Researcher: The target is small ribosomal subunit protein uS15 from Histophilus somni: MSLSTEKKAAIVAEFGRDAKDTGSSEVQIALLTAQINHLQAHFSTHKKDHHGRRGLLRMVSRRRKLLDYLKRTDLAKYSEIIARLGLRR

The starting antibody Fv, numbered sequentially along each chain, is: VH: EVQLVQSGAEVKKPGSSVKVSCKASGYTSSSKFYSWVRQAPGQGLEWMGEIATFFKTTYYAQKFQGRVTITADESTSTAYMELSSLRSEDTAVYYCARTKNFYHPLAYWGQGTLVTVSS VL: NFMLTQPHSVSESPGKTVTISCTRSSGDIVDGGFQWYQQRPGSAPTTVIYRTSERFSGVPDRFSGSIDSSSNSASLTISGLKTEDEADYYCQSTGSRRRPFVFGGGTKLTVL

Backbone model:
Amino acid sequence: MSLSTEKKAAIVAEFGRDAKDTGSSEVQIALLTAQINHLQAHFSTHKKDHHGRRGLLRMVSRRRKLLDYLKRTDLAKYSEIIARLGLRR
Amino acid sequence: EVQLVQSGAEVKKPGSSVKVSCKASGYTSSSKFYSWVRQAPGQGLEWMGEIATFFKTTYYAQKFQGRVTITADESTSTAYMELSSLRSEDTAVYYCARTKNFYHPLAYWGQGTLVTVSS
Amino acid sequence: NFMLTQPHSVSESPGKTVTISCTRSSGDIVDGGFQWYQQRPGSAPTTVIYRTSERFSGVPDRFSGSIDSSSNSASLTISGLKTEDEADYYCQSTGSRRRPFVFGGGTKLTVL
């Protein structure tokens, strides 16, 4: 299940420079983190849904790519998002 | 803008617990991170932990792990910090603080709550 | 893990300029990674500077922030000092997931 419109708007407002900053790397990382956390709670038991778990792994990989991009382009923001969301470097 | 109002000062005995509240008012529709920061008399600022209400997660400084519990009640827009097994060195002013957004960390601060731990 | 070191106190006359330093003990300093807070006696901290050099809303332009890579430090500069600037000033940088807000020890500014 994807994030609701309200939840997405809250993340954009919290992680973006303003309510319209939907495309920045830090906002996309935060959106992926919210979705990953939601799905991890869903798959925490012994699940047979290999398609669902593959989708989760793709989101984790995409988040890593965005983190690597942010590290190259804005090291201060990278350090802050890692610390704020409790992500691995 | 956003105002954070904390509960009143407390005097506690060693070994007891304290629970400090932090009520947010004003426009608060965004995802929220509430931090708790304390300041012992004549000392600097010390981060204790935070709650990320949207992500339903808490993070605690290692020094306070096992003694601190941070919670939030979204229906009343109130965050709480409970510190147990109090010692005299826990005497401090306890602040709640909230980010405005990722670019403005710790932008809003409560007025502080003095907790005095004495025999 | 790292520490942020500030002078314990500084003083200067009204109308003059003061600079408060904030030196990172290990690892390279990162531009955009520093905040500065002002704390008047008996009051909560308030934000003065975010992202090393950007003033928070309502902060006079006589407050400015900078970074110096060669000394591995950030600085808060207050020009045209006023008596109302007398306060404690704390720098802060992003740390680790267990300590995302690393504060300096604070600097007491006296305006004589």

Modeller: The structures and binding effects are all model predictions, with no assay behind them.

Researcher: Is VL V30F something I'd regret ordering, binding-wise?

Modeller: Probably; predicted binding looks weaker, with some doubt. Valine rests against target Leu75 and Ala76, and phenylalanine keeps both while reaching Ser79. The contacts don't explain a loss.

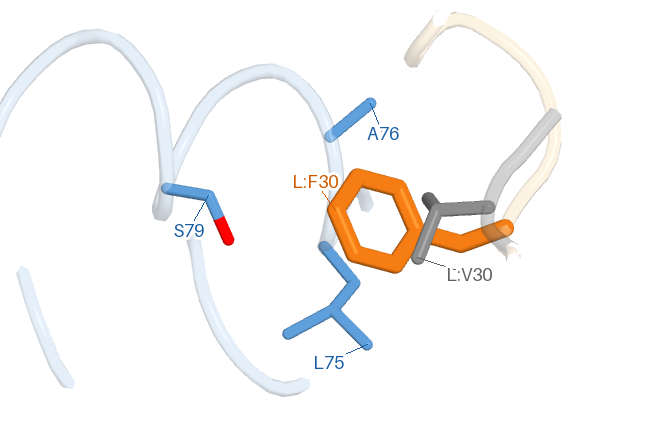
VL V30F beside target Leu75, Ala76 and Ser79, with the old side chain gray, the new one orange and target residues blue. Throughout, dashed lines are the polar contacts of just the one model drawn; some don't hold up in repeat predictions, and the text doesn't count them.

Researcher: Can VH F55I + VL P100Y be regarded as beneficial for engaging the target?

Modeller: No, it is predicted to be very detrimental. No reliable pose emerges. VH Phe55 lies against target Phe15, Thr33, Ala34 and Leu85, a largely nonpolar patch that isoleucine may fill poorly. But VL Pro100 only grazes target Ala83, and a bulky tyrosine there could also be responsible.

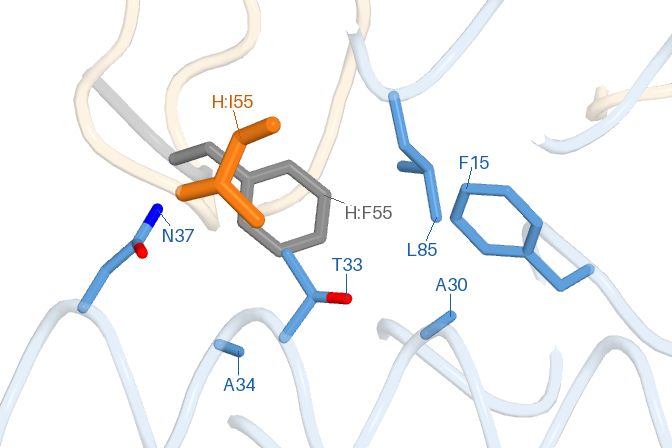
VH F55I with target Phe15, Thr33, Ala34 and Leu85.

Researcher: Does VL D31F + R97S + F101W leave binding intact?

Modeller: No, it impairs predicted binding. VL Phe31 gains target Leu75 and Ser79, and VL Trp101 settles against target Arg84. However, VL Ser97 loses arginine's hydrogen bond to the target Gly86 backbone. That may outweigh the gains, though the changes aren't separated.

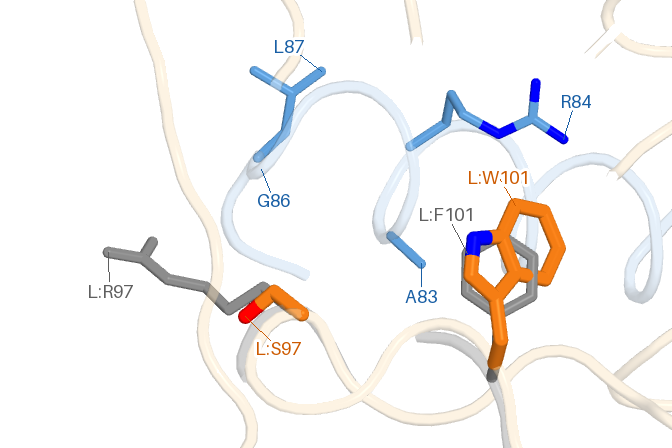
VL R97S + F101W with target Ala83, Arg84 and Gly86.

Researcher: Would I regret ordering VH Y103I?

Modeller: Probably; the prediction leans toward weaker binding. This CDR-H3 tyrosine lies against target Gly16 and Arg17 and hydrogen-bonds to Glu26 and Lys77. Isoleucine, shorter and lacking a hydroxyl, merely brushes target Arg17 and Lys77, suggesting that this charged patch needs reach and polarity.

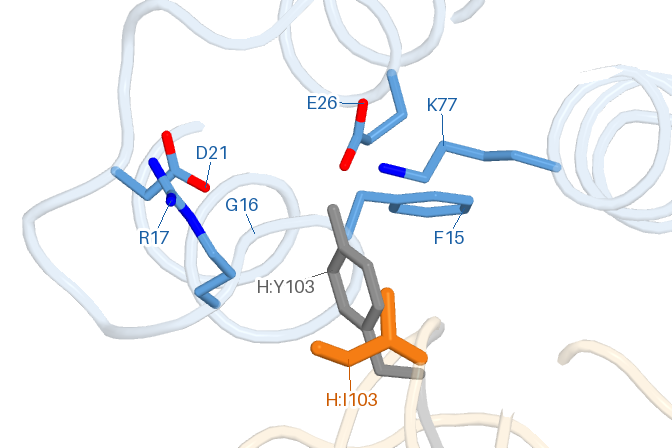
VH Y103I with target Gly16, Arg17, Glu26 and Lys77.

Researcher: Can VH S30W + F102E be considered beneficial?

Modeller: No, modelled binding is far worse, and the complex has no dependable pose. VH Ser30 is peripheral, whereas VH Phe102 nestles among target Phe15, Glu26, Lys77, Glu80 and Ile81. Replacing that ring with a negative charge near two glutamates is a plausible cause, although the tryptophan may contribute.

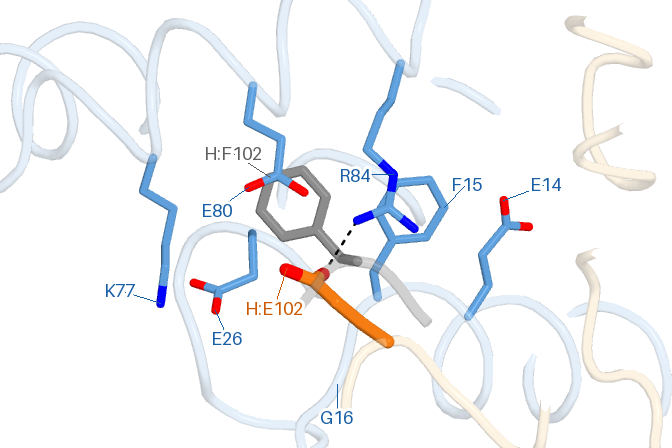
VH F102E with target Phe15, Glu26, Lys77 and Glu80.

Researcher: Does VH N101T + VH Y103F + VL F101L leave binding intact?

Modeller: No, it severely impairs predicted binding. Beforehand, VH Asn101 touches target Glu14, VH Tyr103 hydrogen-bonds to target Glu26 and Lys77, and VL Phe101 skims target Arg84. Losing the tyrosine hydroxyl may matter, but the new pose is too uncertain to interpret.

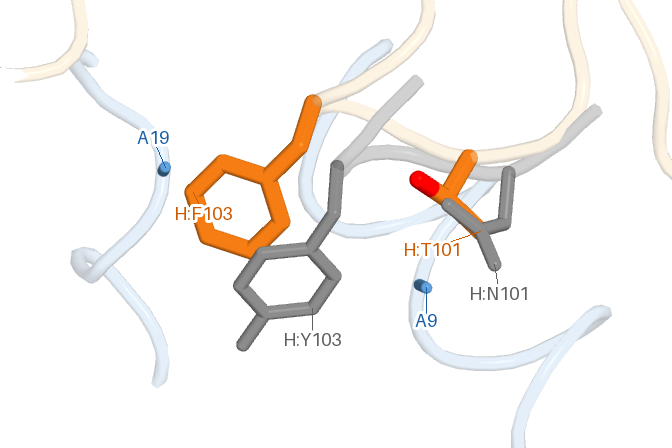
VH Y103F + N101T with target Ala9 and Ala19, the old binder overlaid on the new pose.

Researcher: Is VH F33M something I'd regret ordering?

Modeller: No, it greatly improves predicted binding and becomes the best design so far. In CDR-H1, phenylalanine touches target Glu14, Phe15 and Arg84; methionine keeps only Arg84. Meanwhile VH Phe55 gains target Ala30, and VH Thr57 gains target Leu85 and a hydrogen bond to the Arg84 backbone. The slimmer, flexible side chain may let CDR-H2 seat better.

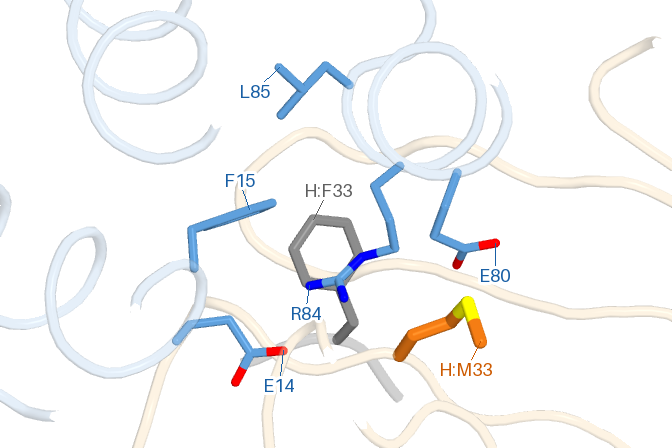
VH F33M with target Glu14, Phe15 and Arg84.

Researcher: With that methionine carried forward, can VL R97E be regarded as beneficial?

Modeller: No, it is predicted to be detrimental. The arginine now only grazes target Ser79, while glutamate forms a salt bridge with target Arg89. Yet VH Lys32 loses its bridge to target Glu14, and VH Phe54 and Phe55 lose some packing. The local gain seems to cost more elsewhere.

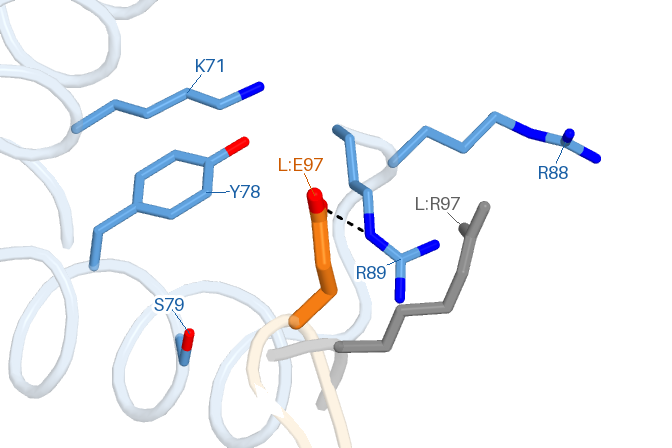
VL R97E with target Ser79, Arg88 and Arg89.

Researcher: Does VL R97I leave binding intact?

Modeller: No, computed binding falls sharply. Arginine's faint touch on target Ser79 gives way to no lasting contact. The bridge from VH Lys32 to target Glu14 goes again, as does the contact of VH Phe55 with target Ala30. The effect appears indirect, and the contacts don't explain its size.

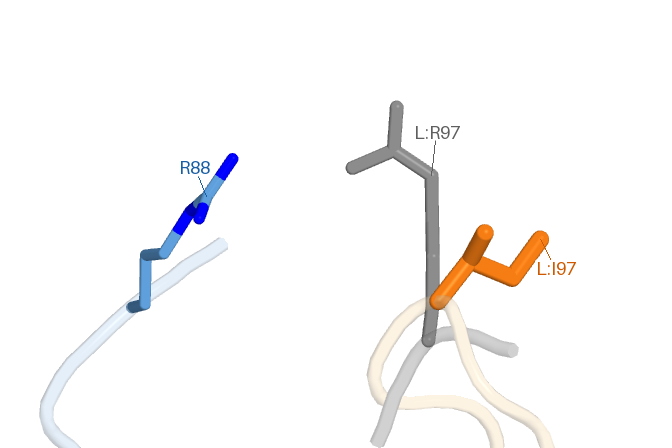
VL R97I with target Arg88.

Researcher: Would I regret ordering VH M33D + F55W?

Modeller: I'd expect so; predicted binding gets far worse. VH Asp33 swaps packing on target Arg84 for a salt bridge, but sits near the like-charged target Glu14. VH Trp55 touches more of the target than phenylalanine does, yet the pose shifts and VH Lys32 loses its bridge. Repulsion, crowding or both could be responsible.

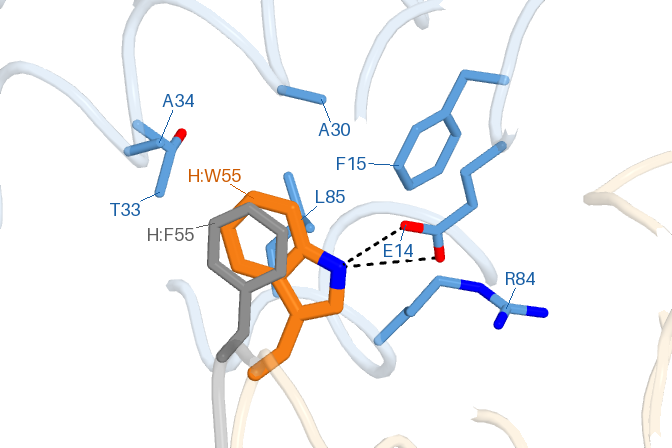
VH F55W with target Glu14, Phe15, Ala34 and Leu85.

Researcher: Can VH S31A + VH A52L + VL G33Y be considered beneficial?

Modeller: No, the combination is modelled as detrimental. VL Tyr33 reaches target Asp74, Ala76, Lys77 and Glu80, where glycine offers almost nothing. But the VH Ser31 backbone hydrogen bond to target Arg84 disappears, VH Leu52 adds no firm contact, and the pose shifts. That displacement may outweigh the new contacts.

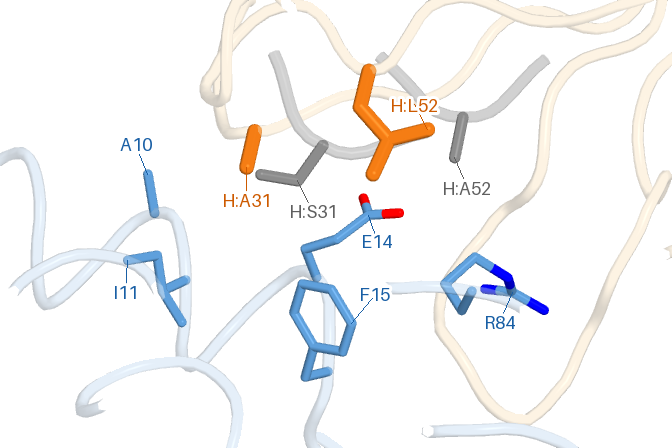
VH S31A + A52L with target Ala10, Glu14 and Arg84.

Researcher: Does VL G33Y + R51E + T52N leave binding intact?

Modeller: Yes, and it slightly improves predicted binding, so all three join the best design so far. VL Tyr33 hydrogen-bonds to target Asp74 and rests on Ala76 and Lys77. VL Arg51 pairs with target Asp74 but faces the positive Arg17; glutamate instead bridges to target Arg17 and Lys77. VL position 52 stays out of steady contact. Charge matching and added packing may both help.

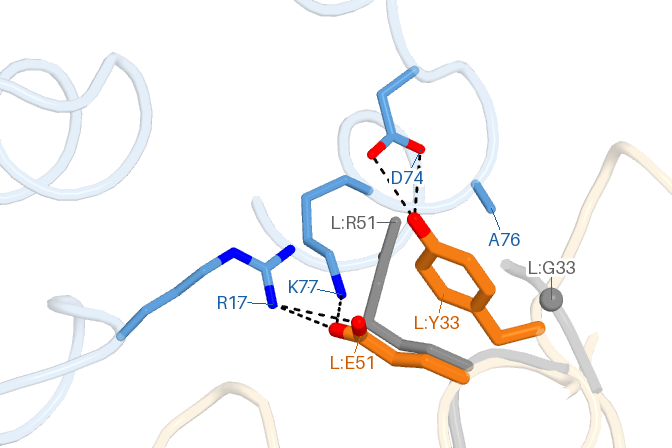
VL R51E + G33Y with target Arg17, Asp74, Ala76 and Lys77.

Researcher: Is VL D31K + S96Y something I'd regret ordering?

Modeller: No, predicted binding improves slightly, and both changes are kept. In CDR-L3, serine hardly reaches target Ser79, whereas tyrosine lies against Ser79 and Ile82. VL position 31 remains marginal. Covering the nonpolar isoleucine may help, but neither change is tested alone.

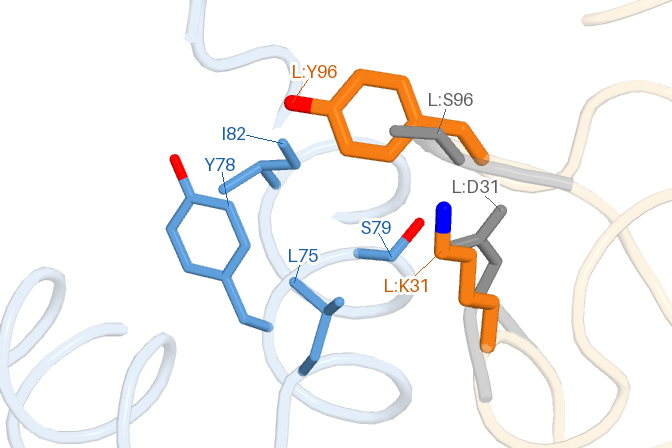
VL S96Y + D31K with target Leu75, Ser79 and Ile82.

Researcher: Can VH F54I be regarded as beneficial?

Modeller: No, it is about neutral in the prediction, so phenylalanine stays. The ring contacts target Lys7, Ile11 and Ala34. Isoleucine keeps Ile11, adds Glu14 and makes a backbone hydrogen bond to Lys7. This site seems to tolerate another hydrophobic shape.

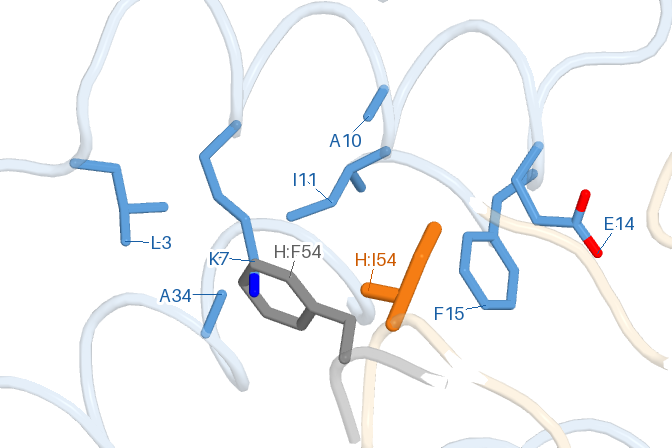
VH F54I with target Lys7, Ile11, Glu14 and Ala34.

Researcher: Does VL E51R + R97S leave binding intact?

Modeller: No, it impairs modelled binding. Restoring VL Arg51 replaces the salt bridges to target Arg17 and Lys77 with like charges close together. VL Ser97 keeps target Ser79 and Ile82 but loses the hydrogen bond that arginine now makes to the target Leu87 backbone. Either loss could account for the decline.

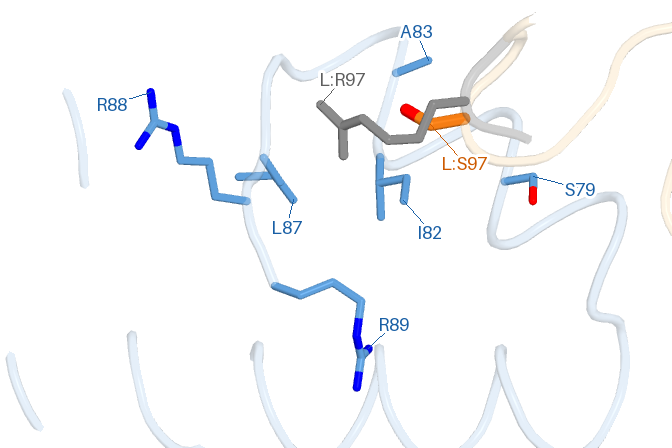
VL R97S with target Ser79, Ile82 and Leu87.

Researcher: Would I regret ordering VH F55Y + VH T57K + VL R97S?

Modeller: I'd expect so; predicted binding is far worse, with a different pose. VH Tyr55 leaves the nonpolar patch for target Glu80 and Arg84. VH Lys57 bonds to the target backbone at Gly16 instead of Arg84, and VL Ser97 ends up grazing target Ala10 and Glu14. The patch may disfavor a hydroxyl, but no single change can be blamed.

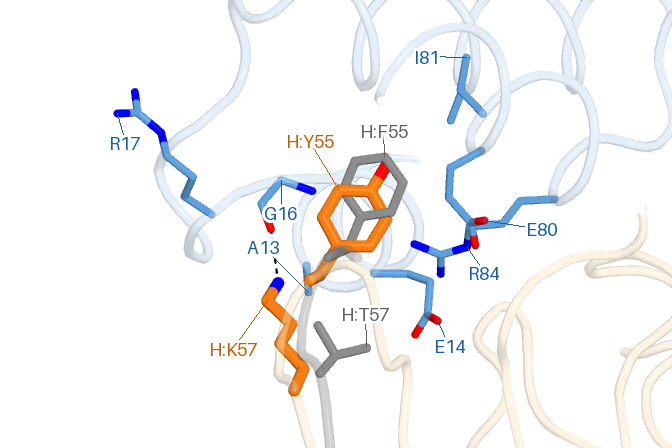
VH F55Y + T57K with target Gly16, Glu80 and Arg84, the old binder overlaid on the new pose.

Researcher: Which design comes out best overall?

Modeller: The one carrying VH F33M and VL D31K + G33Y + R51E + T52N + S96Y. Its interface is confidently modelled, and its predicted binding is far better than the starting design's. Its sequence is: VH: EVQLVQSGAEVKKPGSSVKVSCKASGYTSSSKMYSWVRQAPGQGLEWMGEIATFFKTTYYAQKFQGRVTITADESTSTAYMELSSLRSEDTAVYYCARTKNFYHPLAYWGQGTLVTVSS VL: NFMLTQPHSVSESPGKTVTISCTRSSGDIVKGYFQWYQQRPGSAPTTVIYENSERFSGVPDRFSGSIDSSSNSASLTISGLKTEDEADYYCQSTGYRRRPFVFGGGTKLTVL

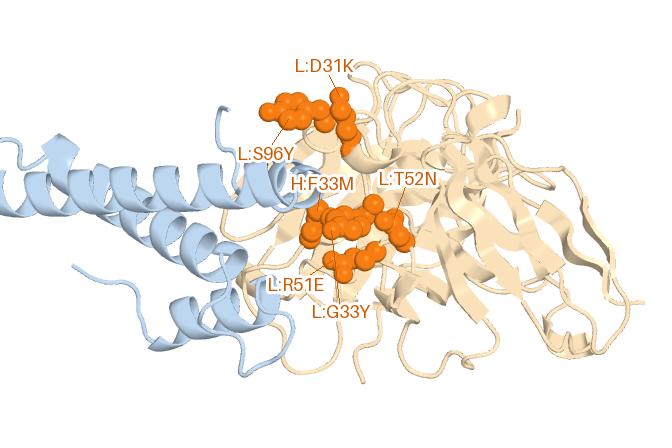
The whole final complex, with the target pale blue, the binder pale orange and side chains that differ from the start as orange spheres.

Researcher: What does this target want from a binder?

Modeller: The predictions favor an aromatic core around target Phe15: VH Phe55 on the nonpolar patch, VH Phe102 reaching target Ile81, and VH Tyr103 hydrogen-bonding to target Glu26. VH position 54 accepts phenylalanine or isoleucine. At VH position 33, flexible methionine against target Arg84 gives the clearest single gain.

Around that core, they favor complementary polar partners: VH Lys32 and Thr99 for target Glu14, VL Glu51 for target Arg17 and Lys77, and VL Tyr33 for target Asp74. VL Tyr96 adds packing on target Ile82, though these VL changes are supported only in combinations. Arginine is preferred at VL position 97, since every variant replacing it fares worse.

They argue against acidic side chains near target Glu14, Glu26 or Glu80, positive charge facing target Arg17 and Lys77, and extra local contacts that come at the expense of the VH contacts already in place.